# Shaping a minibinder for an isochorismatase-like protein

The target is an isochorismatase-like domain-containing protein from leotiomyceta.

Target sequence: MAAALFVIDVQNDLATDPATRIPHASRINTSGEKIISAARAALQRAENNNTSSRLKTIVFVQHEEKPEDGTLVRGSDPWKLVFEPLPGDARERLVAKWTRDTFESNPDLASELKASGIEEIIAFGIQSECCVESTCAGALAAGFRVTLLSGAHSTYDNGAKKAEELEREVEERLRLKGAKVVPWEEVVAAWP

Starting binder: GPIEDTRKALEIALKDVNLFMGDFQEHPDTDPKFAGLDPEVTFRKTRKMRRALLRGLYKVSQQ

In silico complex, binder last:
């Protein structure tokens, strides 16, 4: 019954830098801060009470690109996470990737999470139709239940479609694959 | 003028890259214009191109 929170590719190039950030970066930064704060509080309450927690871990996913391929170069400002795992906290981990699907770059990740009792992946981040969708689909294919946090994922405009329209399309595609799509506010409010 | 011409050219290029990316993400295996393209490589290269265009437009907007 335990879940992992996946914070997907919330990195400076996509979320902070005014030259390159997505149109709704402010919304993702604000919601991300609140989600992560609530997740940390829930983890702390479970530890203080010496109880099992539904939320067991926070996985910070960080995309890497070779310099010839893009700007998310390991060690560079564009690549840096907006939200970093707490140093020394075993419940918070960093997972690097270089494919859209986190599980493709990390073939042992699914078995590691299952071995620790994780049955659900709760996801948010950037880009809705790219790394967010691919990672959620990969999680479903690996046998996890998936909850996508509506309101906490977004992307760039694409052709004639605005980011908001792309958000809705991704949510519908993932629902059809068996994911739940739930407003992030409701999910966070349900954490004990 | 030259700044306006540069902005317009960058806007046109960005629109074309965005349309290409949209088509690619929806139809990577079926659209003939993507035949022979590696999906992950194509995605990386087009994201790189879009980022460069966004930076260019930002730079022009500061002038």
């Amino acid at each position: 019954m335990a879940a992992a929170l996946f914070v997907i590719d919330v990195q400076n190039d996509l979320a902070t830098d005014p030259a390159t950030r997505i149109p709704h970066a402010s919304r993702i930064n604000t919601s991300g801060e609140k989600i992560i704060s609530a997740a940390r509080a829930a983890l702390q309450r479970a530890e203080n009470n010496n109880t099992s927690s539904r939320l067991k871990t926070i996985v910070f996913v960080q995309h890497e690109e070779k310099p010839e391929d893009g700007t998310l170069v390991r060690g560079s400002d564009p690549w840096k996470l907006v939200f970093e795992p707490l140093p020394g906290d075993a419940r918070e981990r960093l997972v690097a990737k270089w494919t859209r699907d986190t599980f493709e770059s990390n073939p042992d990740l699914a078995s590691e999470l299952k071995a620790s009792g994780i049955e659900e992946i709760i996801a948010f981040g950037i880009q809705s139709e790219c790394c967010v969708e691919s990672t959620c689909a990969g999680a479903l294919a690996a046998g996890f239940r998936v909850t996508l946090l509506s309101g906490a994922h977004s992307t760039y405009d694409n052709g004639a479609k605005k980011a908001e329209e792309l958000e809705r399309e991704v949510e519908e595609r993932l629902r059809l694959k068996g994911a739940k799509v739930v407003p992030w506010e409701e999910v966070v409010a349900a954490w004990p | 003028g030259p700044i306006e011409d540069t902005r317009k050219a960058l806007e046109i290029a960005l629109k074309d890259v965005n349309l290409f990316m949209g088509d690619f993400q929806e139809h990577p295996d079926t659209d003939p214009k993507f035949a022979g393209l590696d999906p992950e490589v194509t995605f990386r290269k087009t994201r790189k191109m879009r980022r460069a265009l966004l930076r260019g437009l930002y730079k022009v907007s500061q002038q």

Every verdict on binding here comes from a predicted interface score, and the structures too are computed rather than measured.

## The contact faces of the two helices

What do R44N and L54M do to the starting binder, our first template? On the binder's second helix, Arg44 forms a salt bridge with the target's Asp69, while Leu54 rests against the target's Thr20 and Tyr156.

Predicted binding is unchanged, so the template stays. Asn44 still touches Asp69, without the charge pairing, and Met54 keeps both of leucine's partners. This suggests that the bridge at position 44 is dispensable here.

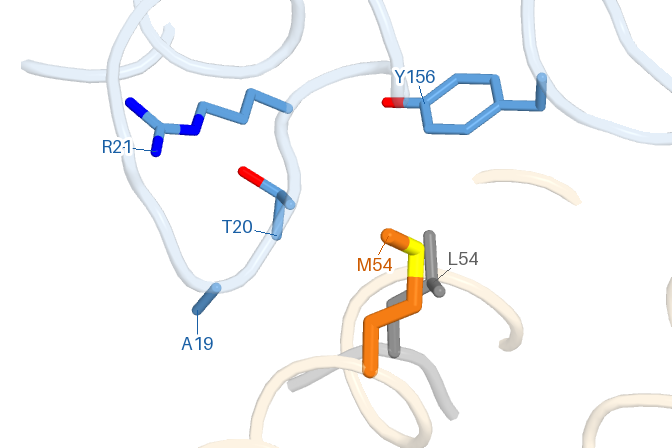
L54M, with the old side chain in gray, the new one in orange, and target residues including Thr20 and Tyr156 in blue. Here and below, any dashes link polar atoms that lie close in one sampled model; the text follows the consensus of the predictions, so the two can differ.

How does the interface respond to two aromatic rings, Q25Y and L54F? Gln25, on the binder's first helix, lies against the target's Glu129, and Leu54 meets the target's Thr20 and Tyr156.

The variant comes out level and is set aside. Tyr25 reaches the target's Cys130 as well as Glu129, and Phe54 has the same neighbors as leucine. Both sites seem to have room for a ring, with no net reward.

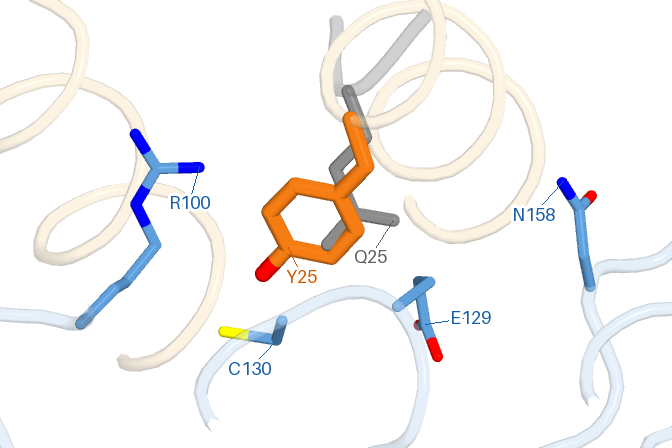
Q25Y beside the target's Arg100, Glu129, Cys130 and Asn158.

What happens when R55G removes a side chain altogether? Late in the second helix, the binder's Arg55 pairs with the target's Asp13 and Asp17 and leans on its Thr20.

This design is predicted to bind worse. Its placement is too uncertain to read contacts from, but glycine cannot pair with either acid and tends to loosen helices, and either could contribute.

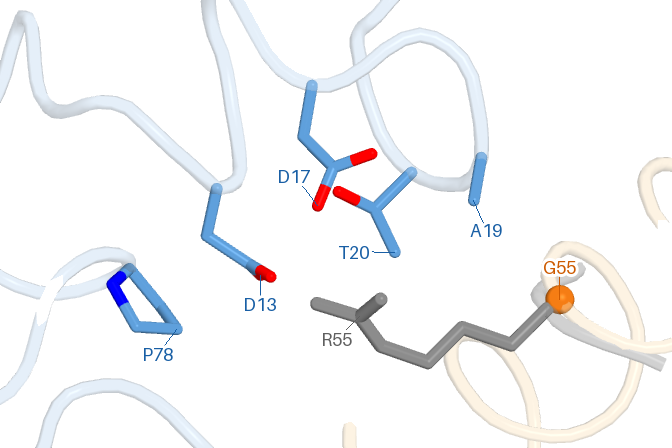
R55G with the target's Asp13, Asp17, Ala19 and Thr20.

Does the length of an acid matter in E26D? Glu26, on the binder's first helix, bridges to the target's Lys161 while sitting near the like charge of its Glu169.

The prediction barely moves, and the template keeps its glutamate. The shorter Asp26 has no consistent target contact in this round. Giving up an attraction and a repulsion together may roughly cancel out.

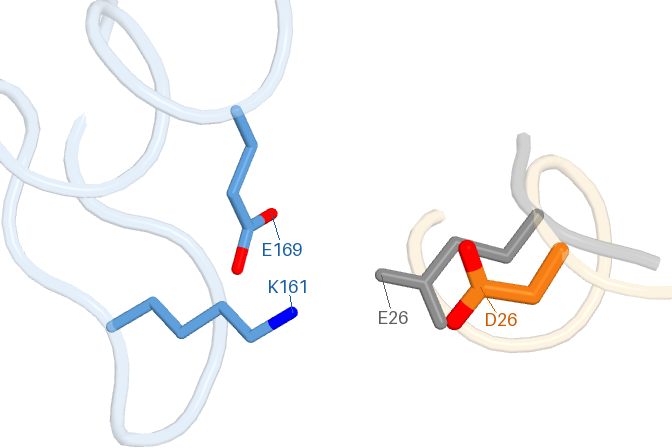
E26D near the target's Lys161 and Glu169.

What if R51Y and R55Y turn two binder arginines into tyrosines? Arg51 bridges to the target's Asp13 and Glu65, hydrogen bonds to its Thr71 and touches its Leu72. Arg55 engages the target's Asp13, Asp17 and Thr20.

By the score it is a tie, and neither substitution is kept. Tyr51 lies against the target's Asp13 and Thr71, and Tyr55 against its Ala19. Meanwhile the binder's Arg47 picks up a salt bridge to Asp13 and a contact with Leu72, which may help offset the lost charge pairs.

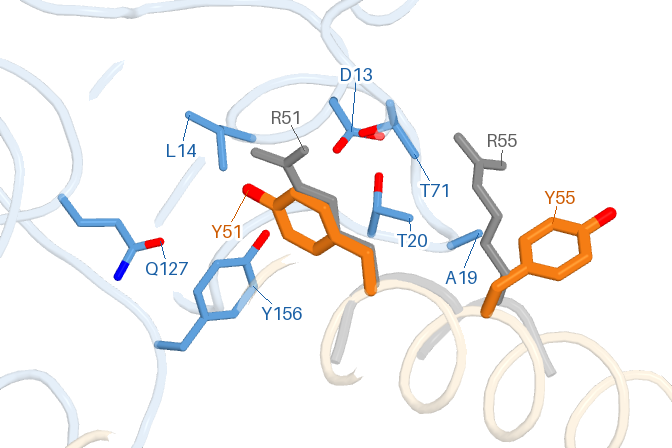
R51Y and R55Y among target residues including Asp13, Ala19, Thr20 and Thr71.

## The target's Arg100 and Asp17 patches

How do E40R and R44L fare together? The binder's Glu40 sits against the target's Thr99 and Arg100, holding the latter by a salt bridge and a hydrogen bond to its backbone, with the target's acidic Glu104 nearby. Binder Arg44 pairs with target Asp69.

The pair comes out behind in the prediction, with no reliable bound arrangement. Since the first round tolerates losing the Arg44 bridge, a positive charge facing Arg100 is the likelier culprit, though this round cannot separate the two substitutions.

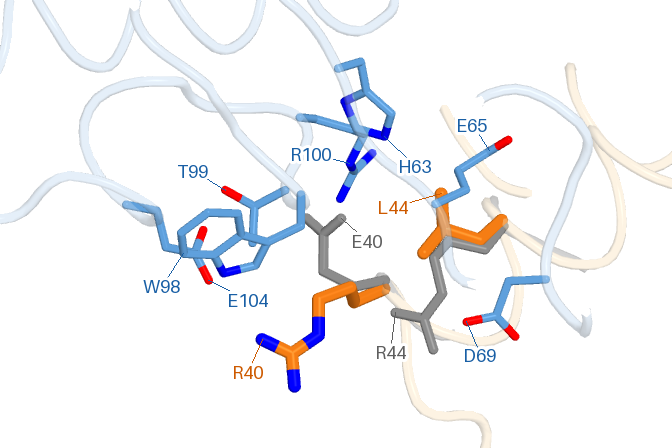
E40R and R44L laid onto the template's pose, with target residues including Asp69, Thr99, Arg100 and Glu104.

What comes of combining I3T with Q25D? Both are on the binder's first helix, where Ile3 makes no lasting target contact and Gln25 touches the target's Glu129.

Predicted binding is unchanged, as is the template. Thr3 stays out of the interface. Asp25 gains a salt bridge to the target's Arg100 but puts a negative charge beside Glu129, so the gain and the cost plausibly balance.

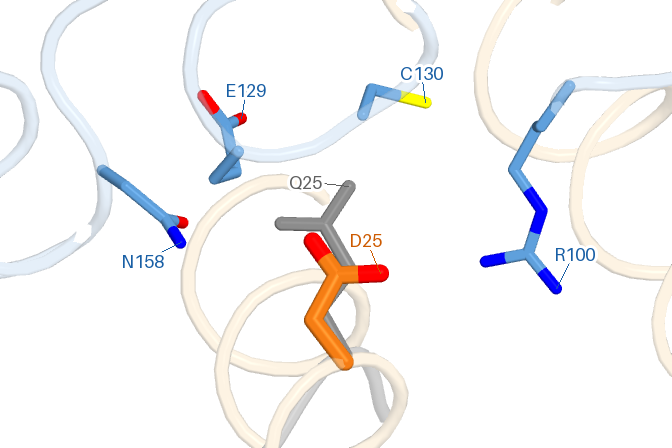
Q25D with the target's Arg100, Glu129, Cys130 and Asn158.

What about R55K, which keeps the charge, together with Y58M? The binder's Arg55 bridges to the target's Asp13 and Asp17, and Tyr58, one turn further along, covers the target's Pro18 and Ala19.

The variant is inferior by the score and cannot be placed on the target with confidence. Lysine may span two acids less well than arginine's broad tip, or methionine may cover the proline less well than a flat ring. Either or both could be responsible.

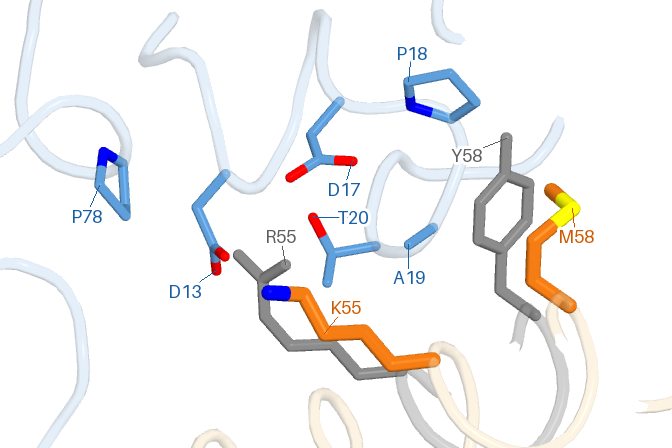
R55K and Y58M beside the target's Asp13, Asp17, Pro18, Ala19 and Thr20.

What does another acid near the target's Arg100 do, as in P39D? The binder's Pro39, early in the second helix, only grazes that arginine.

The two designs are predicted to bind about equally, so proline stays. Asp39 is just as marginal and forms no salt bridge, probably because it is poorly placed for one. Elsewhere, binder Lys48 loses touch with target Gly70.

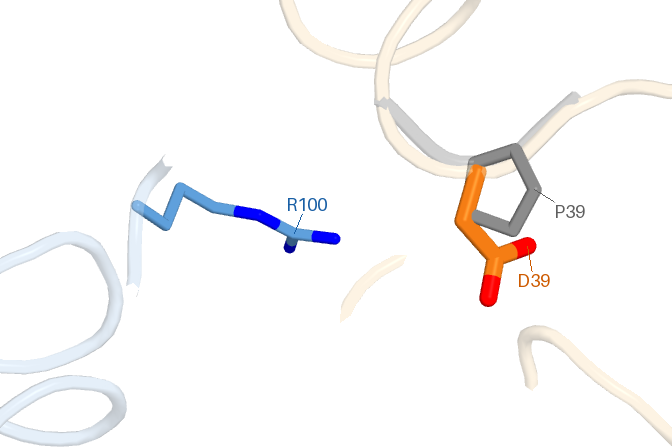
P39D next to the target's Arg100.

How does F43I, a smaller hydrophobic side chain, compare? The binder's Phe43 nestles against the target's Arg100 and Cys130.

It draws level in the prediction and is not adopted. Ile43 keeps only the Arg100 contact, while the binder's Arg47 takes up Cys130 and gives up its bridge to the target's Glu65. A neighbor can apparently cover some of the surface that the ring vacates.

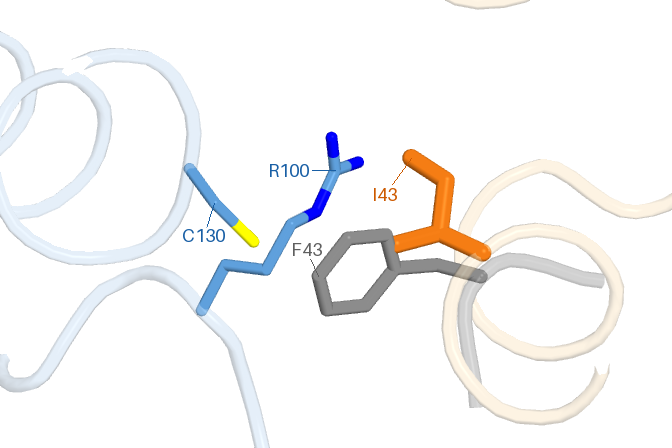
F43I with the target's Arg100 and Cys130.

## Beside the target's Asn158 and Gln127

Does M21I register at the fringe of the interface? Met21, on the binder's first helix, just brushes the target's Asn158.

Predicted binding is improved, and this variant becomes the template. Ile21 also just brushes Asn158, and binder Arg51 loses a contact with target Leu72, as it does in several neutral rounds. The contacts do not explain the gain.

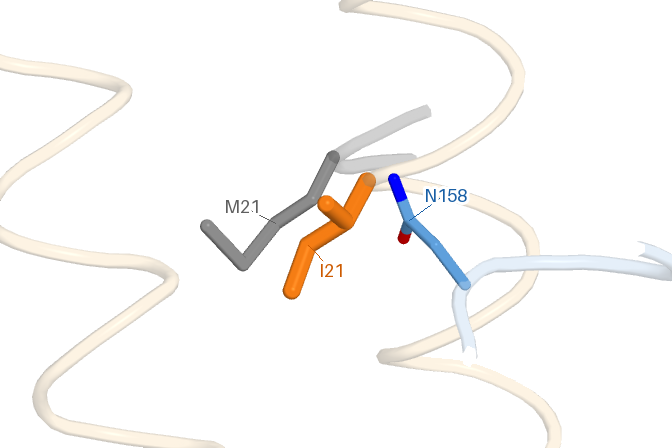
M21I near the target's Asn158.

What follows when R47Q removes a charge from the middle of the second helix? In the new template, the binder's Arg47 makes only glancing contact with the target's His63, Glu65 and Gln127.

The substitution comes out ahead in the prediction and joins Ile21 in the template. Gln47 forms a hydrogen bond to Gln127. A shorter, neutral side chain with a definite partner probably suits this spot better than a long, charged one that is loosely engaged.

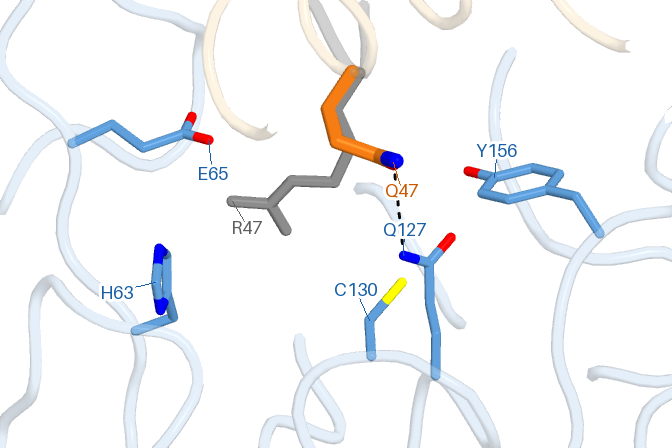
R47Q among target residues including His63, Glu65 and Gln127.

## Along the binder's second helix

How does leucine, a good helix former, serve in R55L? In this template the binder's Arg55 bridges to the target's Asp13 and rests on its Thr20.

Predicted binding is reduced, so arginine stays. Leu55 merely skims the target's Ala19. Because leucine should support the helix, the lost contacts are a likelier cause than a weakened fold.

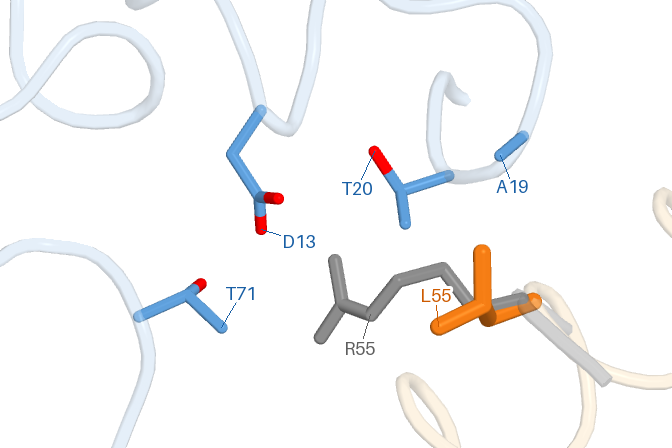
R55L with the target's Asp13, Ala19, Thr20 and Thr71.

And what of a small polar residue, as in R55T? The binder arginine being replaced again holds the target's Asp13 and Thr20.

This variant is predicted to bind far worse than the template. Thr55 hardly reaches the target's Ala19 and Thr20. Binder Arg51 gains a hydrogen bond to target Thr71, but binder Gln47 loses its bond to target Gln127, and binder Glu40 no longer nestles against target Arg100. The large drop may reflect a local loss that spreads along the helix.

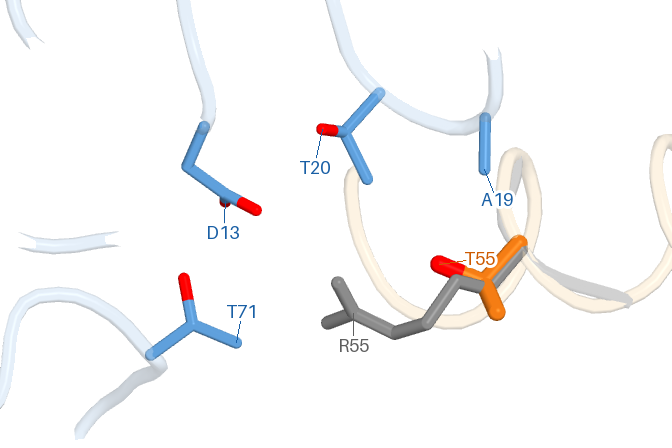
R55T beside the target's Asp13, Ala19, Thr20 and Thr71.

What does Q47F do by putting a ring in place of an amide? The binder's Gln47 has one clear interaction, its hydrogen bond to the target's Gln127.

Phenylalanine is inferior by the score, and glutamine is retained. Phe47 presses against Gln127 and the target's Cys130, which the binder's Phe43 no longer touches. New hydrogen bonds run from binder Gln25 to the target's Glu129 backbone and from binder Arg51 to its Thr71, but they apparently do not make up for the lost polar match.

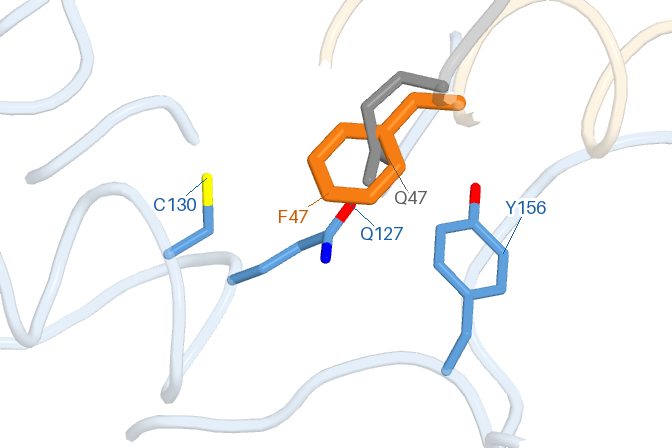
Q47F with the target's Gln127, Cys130 and Tyr156.

## The edge near the target's Lys161

How does E26D behave on this template when paired with T42V? The binder's Glu26 bridges to the target's Lys161 near its Glu169, while Thr42, on the binder's second helix, has no regular target partner.

The pair is predicted to bind better, and both substitutions are kept. This time Asp26 holds the Lys161 bridge, still close to Glu169, and Val42 stays clear of the target. The contacts offer no clear reason for the gain. E26D alone is neutral on the starting binder, but the template has since changed, so neither substitution can take sole credit.

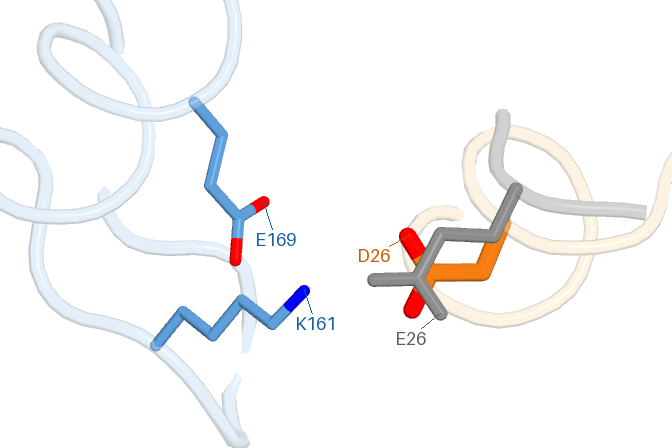
E26D alongside the target's Lys161 and Glu169.

## The whole interface

The best design overall carries M21I, E26D, T42V and R47Q. It is predicted to bind far better than the start, and its interface is modelled with confidence.

Final binder: GPIEDTRKALEIALKDVNLFIGDFQDHPDTDPKFAGLDPEVVFRKTQKMRRALLRGLYKVSQQ

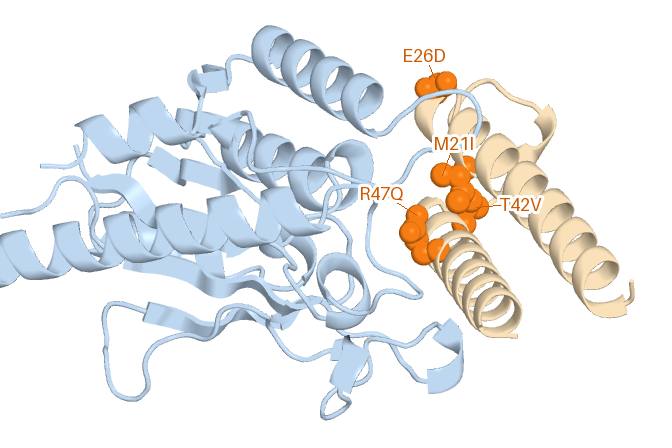
The final complex, with the target in pale blue, the binder in pale orange, and side chains that differ from the start as orange spheres.

The predictions favor a second helix that matches the target's charges. Binder Arg51 and Arg55 meet the target's acidic Asp13, Asp17 and Glu65, while binder Glu40 holds the target's Arg100. Between them, binder position 47 does best with a neutral amide that hydrogen bonds to the target's Gln127.

The binder's Phe43, Leu54 and Tyr58 supply the nonpolar packing, and positions 43 and 54 accept other hydrophobic side chains. Binder positions 25 and 39 are also forgiving. Isoleucine at 21 and the Asp26 and Val42 pair are favored in the binder, for reasons the contacts leave open.

The predictions argue against glycine, leucine or threonine at binder position 55 and phenylalanine at 47, and against the pairs E40R with R44L and R55K with Y58M. Arg55 is replaced without predicted cost only in the double tyrosine variant, where the binder's Arg47 takes over the bridge to the target's Asp13, so keeping that acid well paired looks like a sound rule.